How can a small helical protein grip a surface made largely of methionines, leucines, isoleucines and aromatic rings? Such side chains offer few hydrogen bonds, so a binder must match their shape while accommodating the polar groups among them. The target here is a bacterial peptidase A2 domain-containing protein, and the binder is a 66-residue minibinder.

Target sequence: MTTLPLTLKDGHLFTEINHQLWLVDTGSPISFGSEPTITIEQKQFNILSDYMGLSAPKLSQFVGVSCVGLLGADVLGYFDQIMDCINGTLSLSTQELALTGQQLSLHYFMGIPTITAQVANQAQSMVFDTGAQLSYWQDDALRQFPTAGTVNDFFPSIGQFETDTYLVPISIGGVDFTLRCGMLPELLGMMIMMTGAVGIIGNEILLHKKVSYFPRRNILCI

Starting binder: MFGYFFSFFVKLSNYYKKNPGEDTIKIFDEKFEDFLKFFRENFPSFNDEDEEKLRKFFELFKKFLR

Computed backbone of the complex, before any changes:
Amino acid sequence: MTTLPLTLKDGHLFTEINHQLWLVDTGSPISFGSEPTITIEQKQFNILSDYMGLSAPKLSQFVGVSCVGLLGADVLGYFDQIMDCINGTLSLSTQELALTGQQLSLHYFMGIPTITAQVANQAQSMVFDTGAQLSYWQDDALRQFPTAGTVNDFFPSIGQFETDTYLVPISIGGVDFTLRCGMLPELLGMMIMMTGAVGIIGNEILLHKKVSYFPRRNILCI
Amino acid sequence: MFGYFFSFFVKLSNYYKKNPGEDTIKIFDEKFEDFLKFFRENFPSFNDEDEEKLRKFFELFKKFLR
Repeated sequence: MTTLPLTLKDGHLFTEINHQLWLVDTGSPISFGSEPTITIEQKQFNILSDYMGLSAPKLSQFVGVSCVGLLGADVLGYFDQIMDCINGTLSLSTQELALTGQQLSLHYFMGIPTITAQVANQAQSMVFDTGAQLSYWQDDALRQFPTAGTVNDFFPSIGQFETDTYLVPISIGGVDFTLRCGMLPELLGMMIMMTGAVGIIGNEILLHKKVSYFPRRNILCI
Repeated sequence: MFGYFFSFFVKLSNYYKKNPGEDTIKIFDEKFEDFLKFFRENFPSFNDEDEEKLRKFFELFKKFLR
């Protein structure tokens, strides 16, 4: 078992490998970065220098933190992992880690995980995306909940977009949250439908709970 | 970030806004096959089910542009 630093900073989830910062992004199928290889738990991974024209310098500019890349499903998918931002640790293992908390089934599209959550007391399929600073619910019903201001988010090929946000009650594995939720622009909303989802659970949940993410066993524990 | 994965379709949408028409849609068919080839070559867990979902989405996407 390897234990790395884990920090949620300004809505971005970072780990540290050999004193270099990497984004941890369950919502990306592919890793990229300025290091041609990384080693985790004695497993070496080849890392692309860029993905769809996005490189480590551009990523650093967008997130406002100097980082060397992004870890996606092609790396994260090899491990059982415990994401504990409360204690500041990411535990990674090629062995099976203990099941603690409530189990949820994971489903996938290209390594991108989805879970069932109770969104405003409705069972909804949601992308589990540690790379997202904001949650999203692609249903006009969110507008009935208390407003939480306007947030700018970004998409590299479009630039920034604005969304009004709302405080939405969401239950995951019997754990109750009030999450800040926006709506994606129409094209991006269509794209999440490929996963079977109607929204995104972002990394805000990690402020309050550790999450066990076991992609090899299709289990999320919370 | 989820958006980085879909930058291909965003680029096609922006191109279509500047160059609407069926000739552009035909060009997108070729670009989409290159996109699928990229994932087949660079993403080991990319499987036939994933490809089928992308192909179905691509047909809906082309209708959305029109």

All structures and binding effects below are computed, and only experiments could confirm them. Each mutant is made from the reference, the best design so far, and compared with it. Replacements are always in the binder.

## Mutant 1: F46L

What happens when binder loop residue Phe46 becomes leucine?

Predicted binding is about the same, so the reference stays. Either side chain rests against target Met110, suggesting that this contact does not need an aromatic ring.

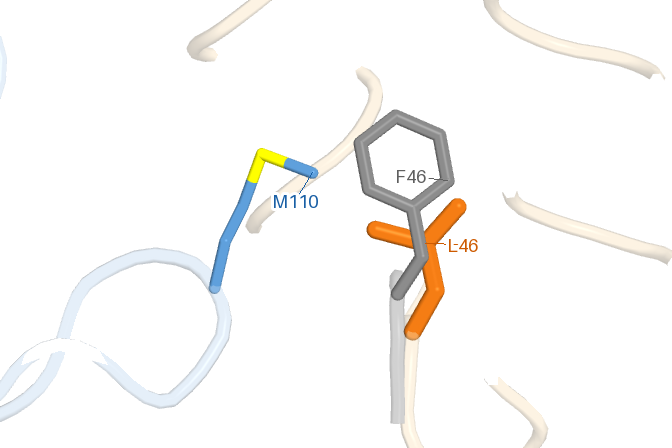
F46L beside target Met110, with the old side chain gray, the new one orange and target residues blue. Each close-up shows one of several predicted models, with close polar atoms joined by dashes; the description keeps to bonds found in a majority of the models.

## Mutant 2: V10W

How does tryptophan fare in place of Val10, in the binder's first helix?

It underperforms in silico and is dropped. Valine touches target Ile158, whereas the mutant cannot be placed reliably on the target. The bulky indole may not fit, but no dependable structure confirms this.

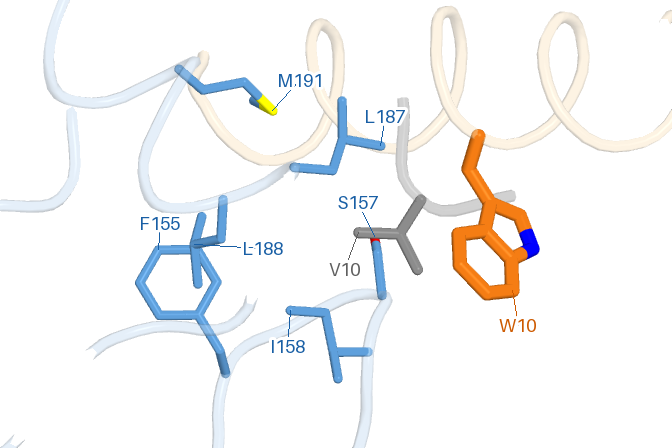
V10W with target Phe155, Ser157, Ile158, Leu187, Leu188 and Met191.

## Mutant 3: L54E

What does glutamate do in place of Leu54, in the binder's third helix?

Predicted binding is weaker, and leucine stays. Leu54 lies against target Phe109, Met110 and Met194, where burying a carboxylate would probably be costly. The mutant's own binding arrangement is uncertain.

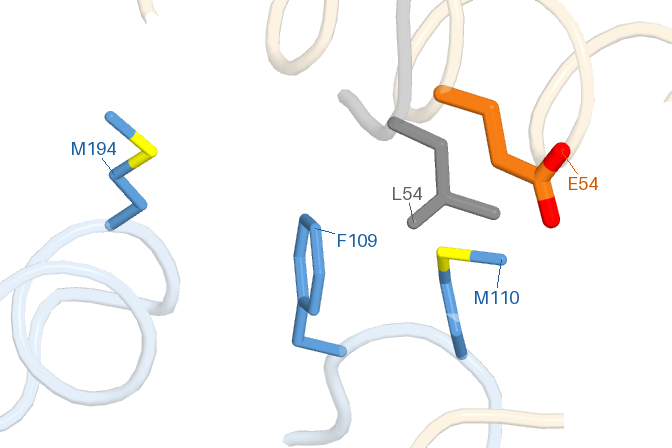
L54E with target Phe109, Met110 and Met194.

## Mutant 4: F43L

Does it matter if binder loop residue Phe43 becomes leucine?

The mutant comes out far ahead in the prediction and becomes the reference. Both side chains meet target Pro29, Ile30, Asp74 and Met110, so the partners alone do not explain the gain. Leucine may let the binder settle differently: new hydrogen bonds join the binder's Phe5 backbone to target Tyr51, and binder Lys11 to the target's Met52 backbone.

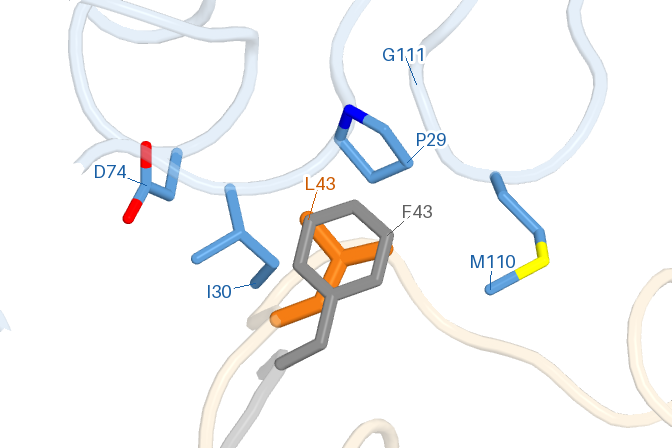
F43L with target Pro29, Ile30, Asp74, Met110 and Gly111.

## Mutant 5: F46P

What follows from putting proline at binder position 46?

Predicted binding is far weaker, so Phe46 is kept. Proline loses the hold on target Met110 that phenylalanine and leucine both provide. Its constrained backbone may also distort the loop.

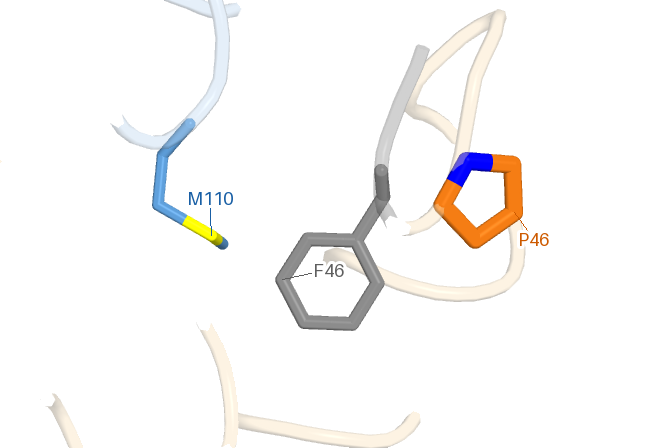
F46P beside target Met110.

## Mutant 6: F5I

How does isoleucine compare with Phe5 in the binder's first helix?

The two come out roughly level in the prediction, leaving the reference unchanged. Isoleucine keeps target Pro29 and Ile112 but gives up Phe109, Met110 and the backbone hydrogen bond to Tyr51. A smaller hydrophobic group appears sufficient.

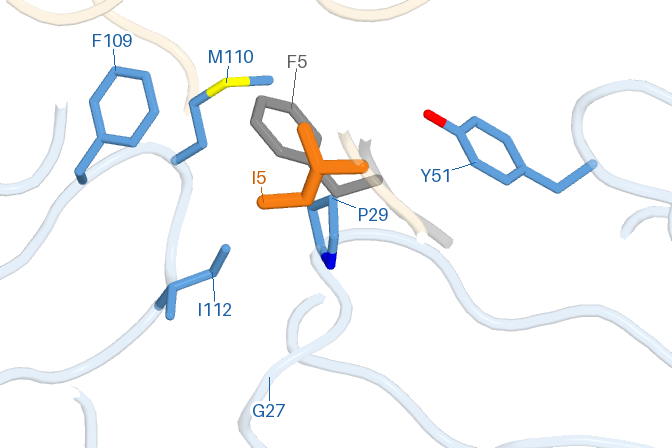
F5I with target Pro29, Tyr51, Phe109, Met110 and Ile112.

## Mutant 7: F39H

What if Phe39, in the binder's second helix, becomes histidine?

The calculation favors this mutant, and F39H is carried forward. Phenylalanine touches target Pro29, Ile30, Tyr51 and Met110. Histidine retains Tyr51 and Met110 and adds a hydrogen bond to Tyr51, so a polar ring may better suit this tyrosine. Binder Phe5 and Phe6 also pick up contacts on the target helix bearing Leu187 and Met191, although Phe6 loses Met194.

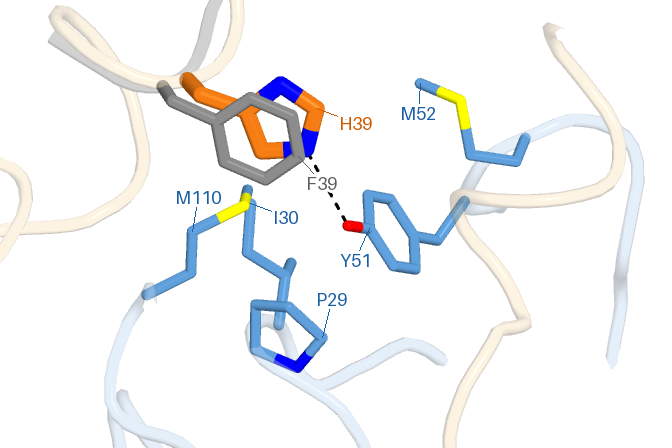
F39H with target Pro29, Ile30, Tyr51, Met52 and Met110.

## Mutant 8: Y4M/F35I/N42T

What is the joint effect of Y4M in the first helix and F35I/N42T in the second?

The combination comes out behind in the prediction and is discarded. Binder Met4 gains target Phe32 but loses tyrosine's contacts with Ser28 and Leu70. Binder Ile35 still meets target Met52, and Thr42 firms up a marginal contact with target Ile30. Losing aromatic surface may hurt, but no replacement is tested alone.

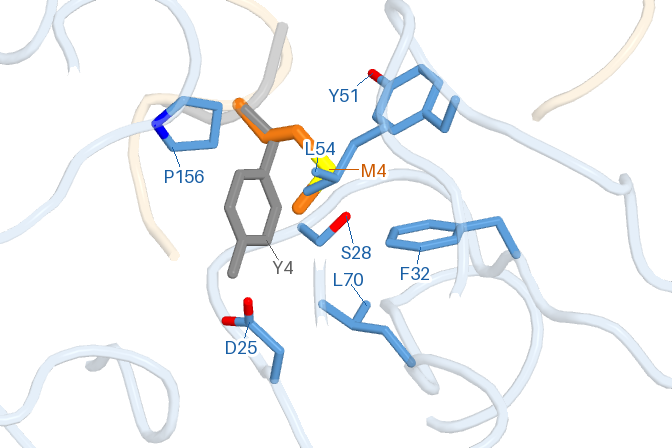
Y4M with target Ser28, Phe32, Tyr51, Leu54, Leu70 and Pro156.

## Mutant 9: G3V/S7T/L43K

How does the binder respond to valine at position 3, threonine at 7 and lysine at 43?

It underperforms in silico, and the reference stands. Val3 reaches target Gly27 and Ile112, while Thr7 loses serine's hydrogen bond to the target's Met52 backbone. Lys43 hydrogen-bonds to the backbones of target Pro29 and Met110 but loses contact with Asp74, despite their opposite charges. The cost cannot be assigned to one replacement.

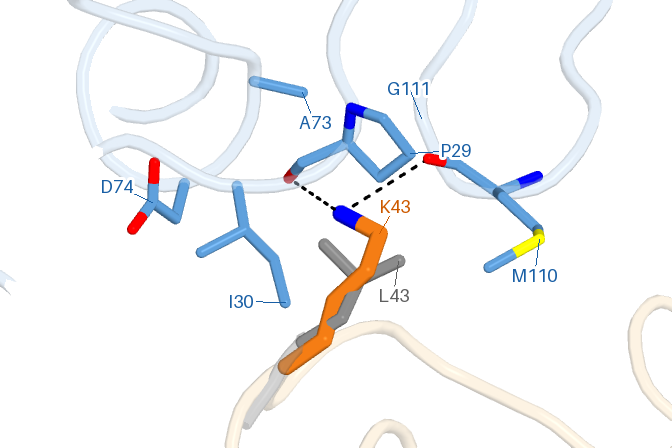
L43K with target Pro29, Ile30, Asp74 and Met110.

## Mutant 10: L54Y

What does tyrosine do at binder position 54?

It is disfavored by the calculation, so Leu54 remains. Tyrosine keeps target Phe109 and Met110 and hydrogen-bonds to the Met110 backbone, but loses Met194. Together with L54E, this suggests that the patch prefers a compact nonpolar side chain.

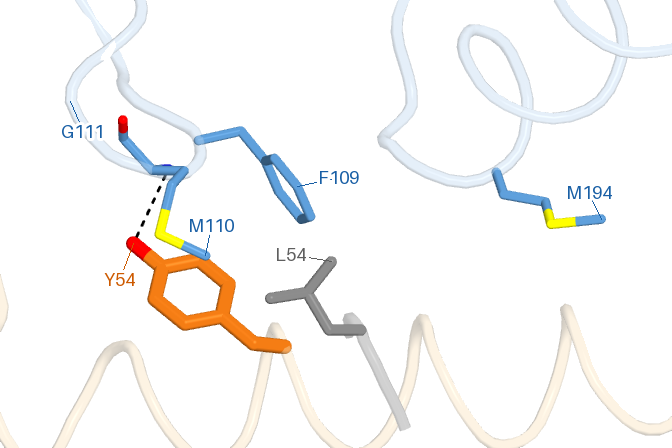
L54Y with target Phe109, Met110, Gly111 and Met194.

## Mutant 11: F5W/F6I/L43K

What happens when F5W/F6I in the first helix accompanies L43K in the loop?

Predicted binding is weaker, and none is kept. Binder Trp5 gains target Met194 but loses Tyr51 and Met110. Binder Ile6 gives up target Ile158 and Leu187, and Lys43 again misses target Asp74. Both mutants containing L43K fall behind, which casts suspicion on lysine without isolating it.

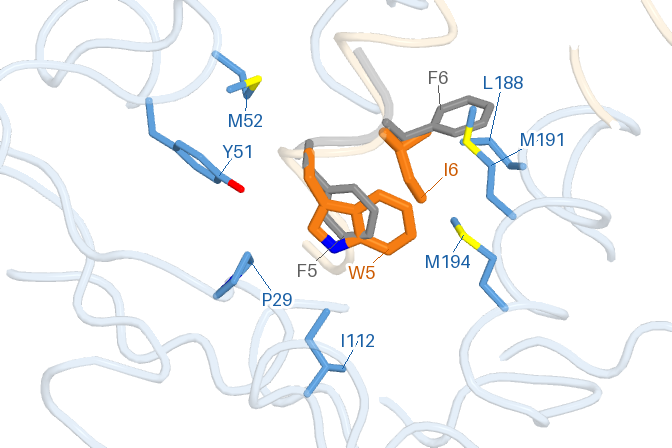
F5W/F6I with target Pro29, Tyr51, Ile112, Leu188, Met191 and Met194.

## Mutant 12: F64Y

Does adding a hydroxyl to Phe64, in the binder's third helix, change anything?

The calculation finds little difference, and the reference is retained. Tyrosine still lies against target Leu187 and Met190, and the lost contact with Glu186 seems to matter little.

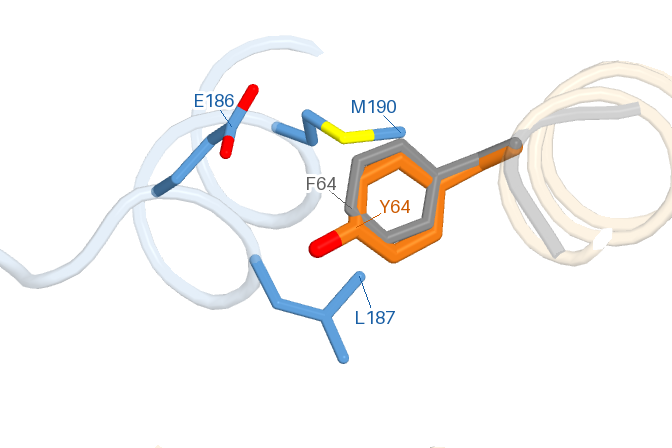
F64Y with target Glu186, Leu187 and Met190.

## Mutant 13: G3L/Y4F/K11D

How do leucine at binder position 3, phenylalanine at 4 and aspartate at 11 fare together?

This mutant outperforms the reference in silico and takes its place. Where glycine only grazes target Gly27, Leu3 contacts Gly27, Ile112, Ile192 and Ile200, and its backbone hydrogen-bonds to target Asp129. Binder Phe4 keeps tyrosine's partners and adds target Phe32. Binder Asp11 replaces lysine's glancing contacts with a hydrogen bond to target Ser157. Filling hydrophobic space and adding a polar link could both help, but the credit belongs to the set.

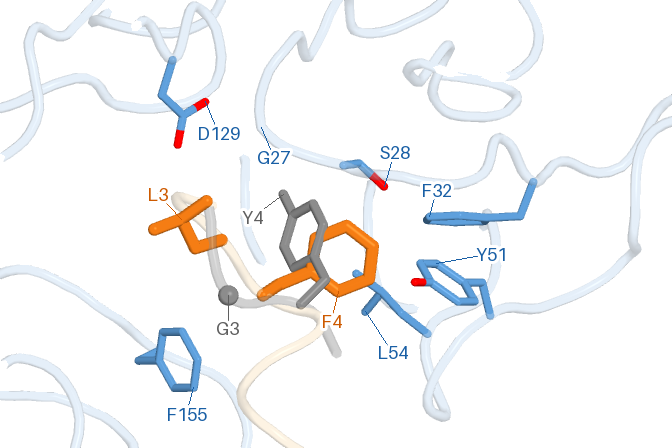
G3L/Y4F with target Gly27, Ser28, Phe32, Tyr51, Leu54 and Asp129.

## Mutant 14: D50V

What if Asp50, in the binder's third helix, becomes valine?

The mutant comes out behind in the prediction, so aspartate stays. Valine still touches target Phe109 and Met110, but the hydrogen bond to the Met110 backbone disappears, as does binder Phe46's contact with Met110. Aspartate probably helps position this region.

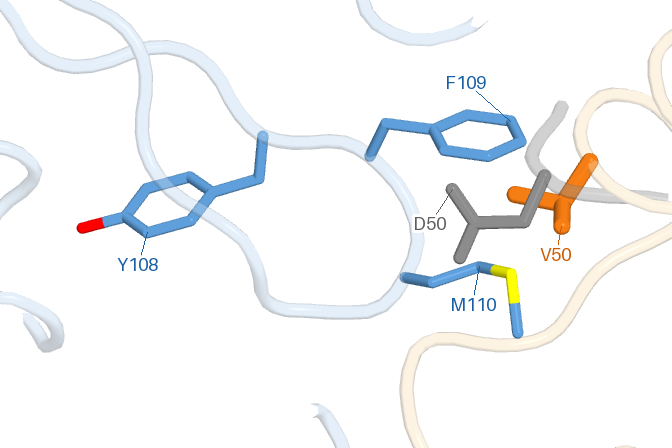
D50V with target Tyr108, Phe109 and Met110.

## Mutant 15: F6D

How does aspartate fare in place of binder Phe6?

The calculation disfavors it, and phenylalanine remains. The ring nestles among target Phe155, Leu188, Met191, Ile192 and Met194. Of these, aspartate keeps only Leu188 and Met191. Its new hydrogen bond to target Ser157 apparently cannot repay the lost packing and the cost of a charge in oily surroundings.

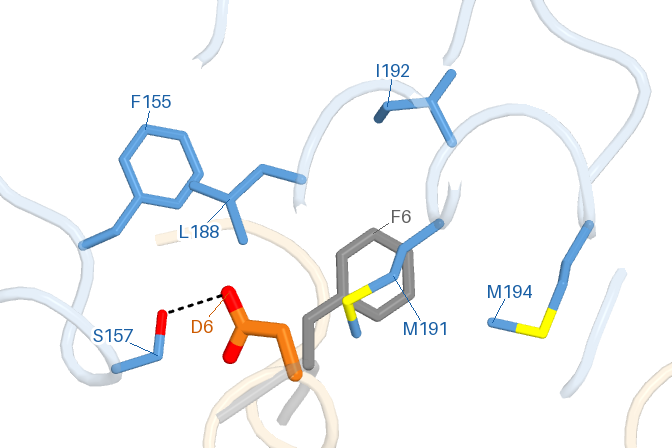
F6D with target Phe155, Ser157, Leu188, Met191, Ile192 and Met194.

## Mutant 16: F4Y

What does restoring tyrosine at binder position 4 do?

Predicted binding is essentially unchanged, and Phe4 stays. Tyrosine trades target Ser28, Phe32 and Leu70 for contact with Met52 and a hydrogen bond to its backbone. The earlier gain from G3L/Y4F/K11D therefore probably owes more to G3L, K11D or both. Binder Leu3 also loses its hydrogen bond to target Asp129 here, so that bond seems dispensable.

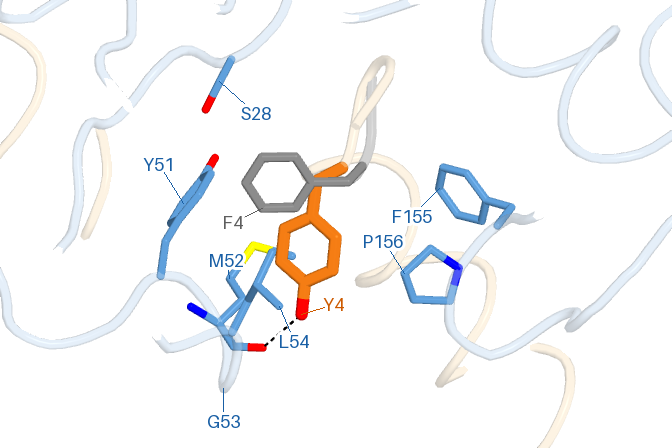
F4Y with target Ser28, Tyr51, Met52, Leu54 and Pro156.

## What the target wants

The best design carries G3L/Y4F/K11D/F39H/F43L. It comes out far ahead of the start in the prediction, with a confidently modelled interface.

Final binder: MFLFFFSFFVDLSNYYKKNPGEDTIKIFDEKFEDFLKFHRENLPSFNDEDEEKLRKFFELFKKFLR

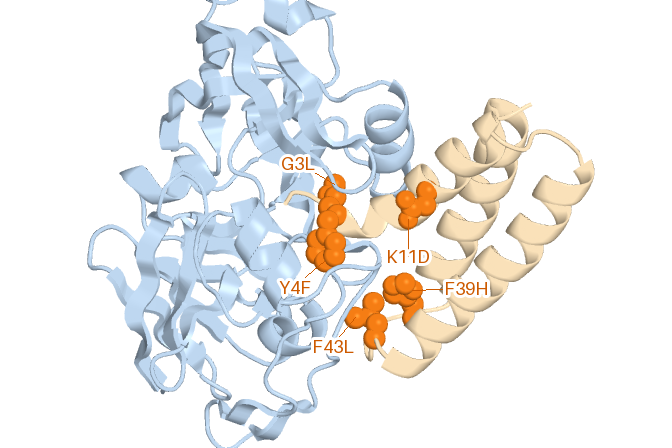
The final complex, with the target pale blue, the binder pale orange and side chains that differ from the start as orange spheres.

The predictions favor a hydrophobic run at binder positions 2 to 6, which carries much of the modelled interface. Phe2 packs extensively but is never varied, while Leu3 reaches target isoleucines. Position 4 accepts phenylalanine or tyrosine, position 5 accepts phenylalanine or isoleucine, and position 6 prefers phenylalanine to aspartate.

Around target Met110, the calculation favors leucine at binder positions 43 and 54, and phenylalanine or leucine at 46. Farther along, either phenylalanine or tyrosine serves at 64. The favored polar residues have specific partners: binder His39 with target Tyr51, binder Asp50 with the target's Met110 backbone and, less certainly, binder Asp11 with target Ser157.

The predictions argue against proline at binder position 46, tryptophan at 10, acids at 6 or 54, tyrosine at 54, valine at 50 and possibly lysine at 43. At positions 6 and 54 especially, they favor keeping hydrophobic packing over trading it for a hydrogen bond.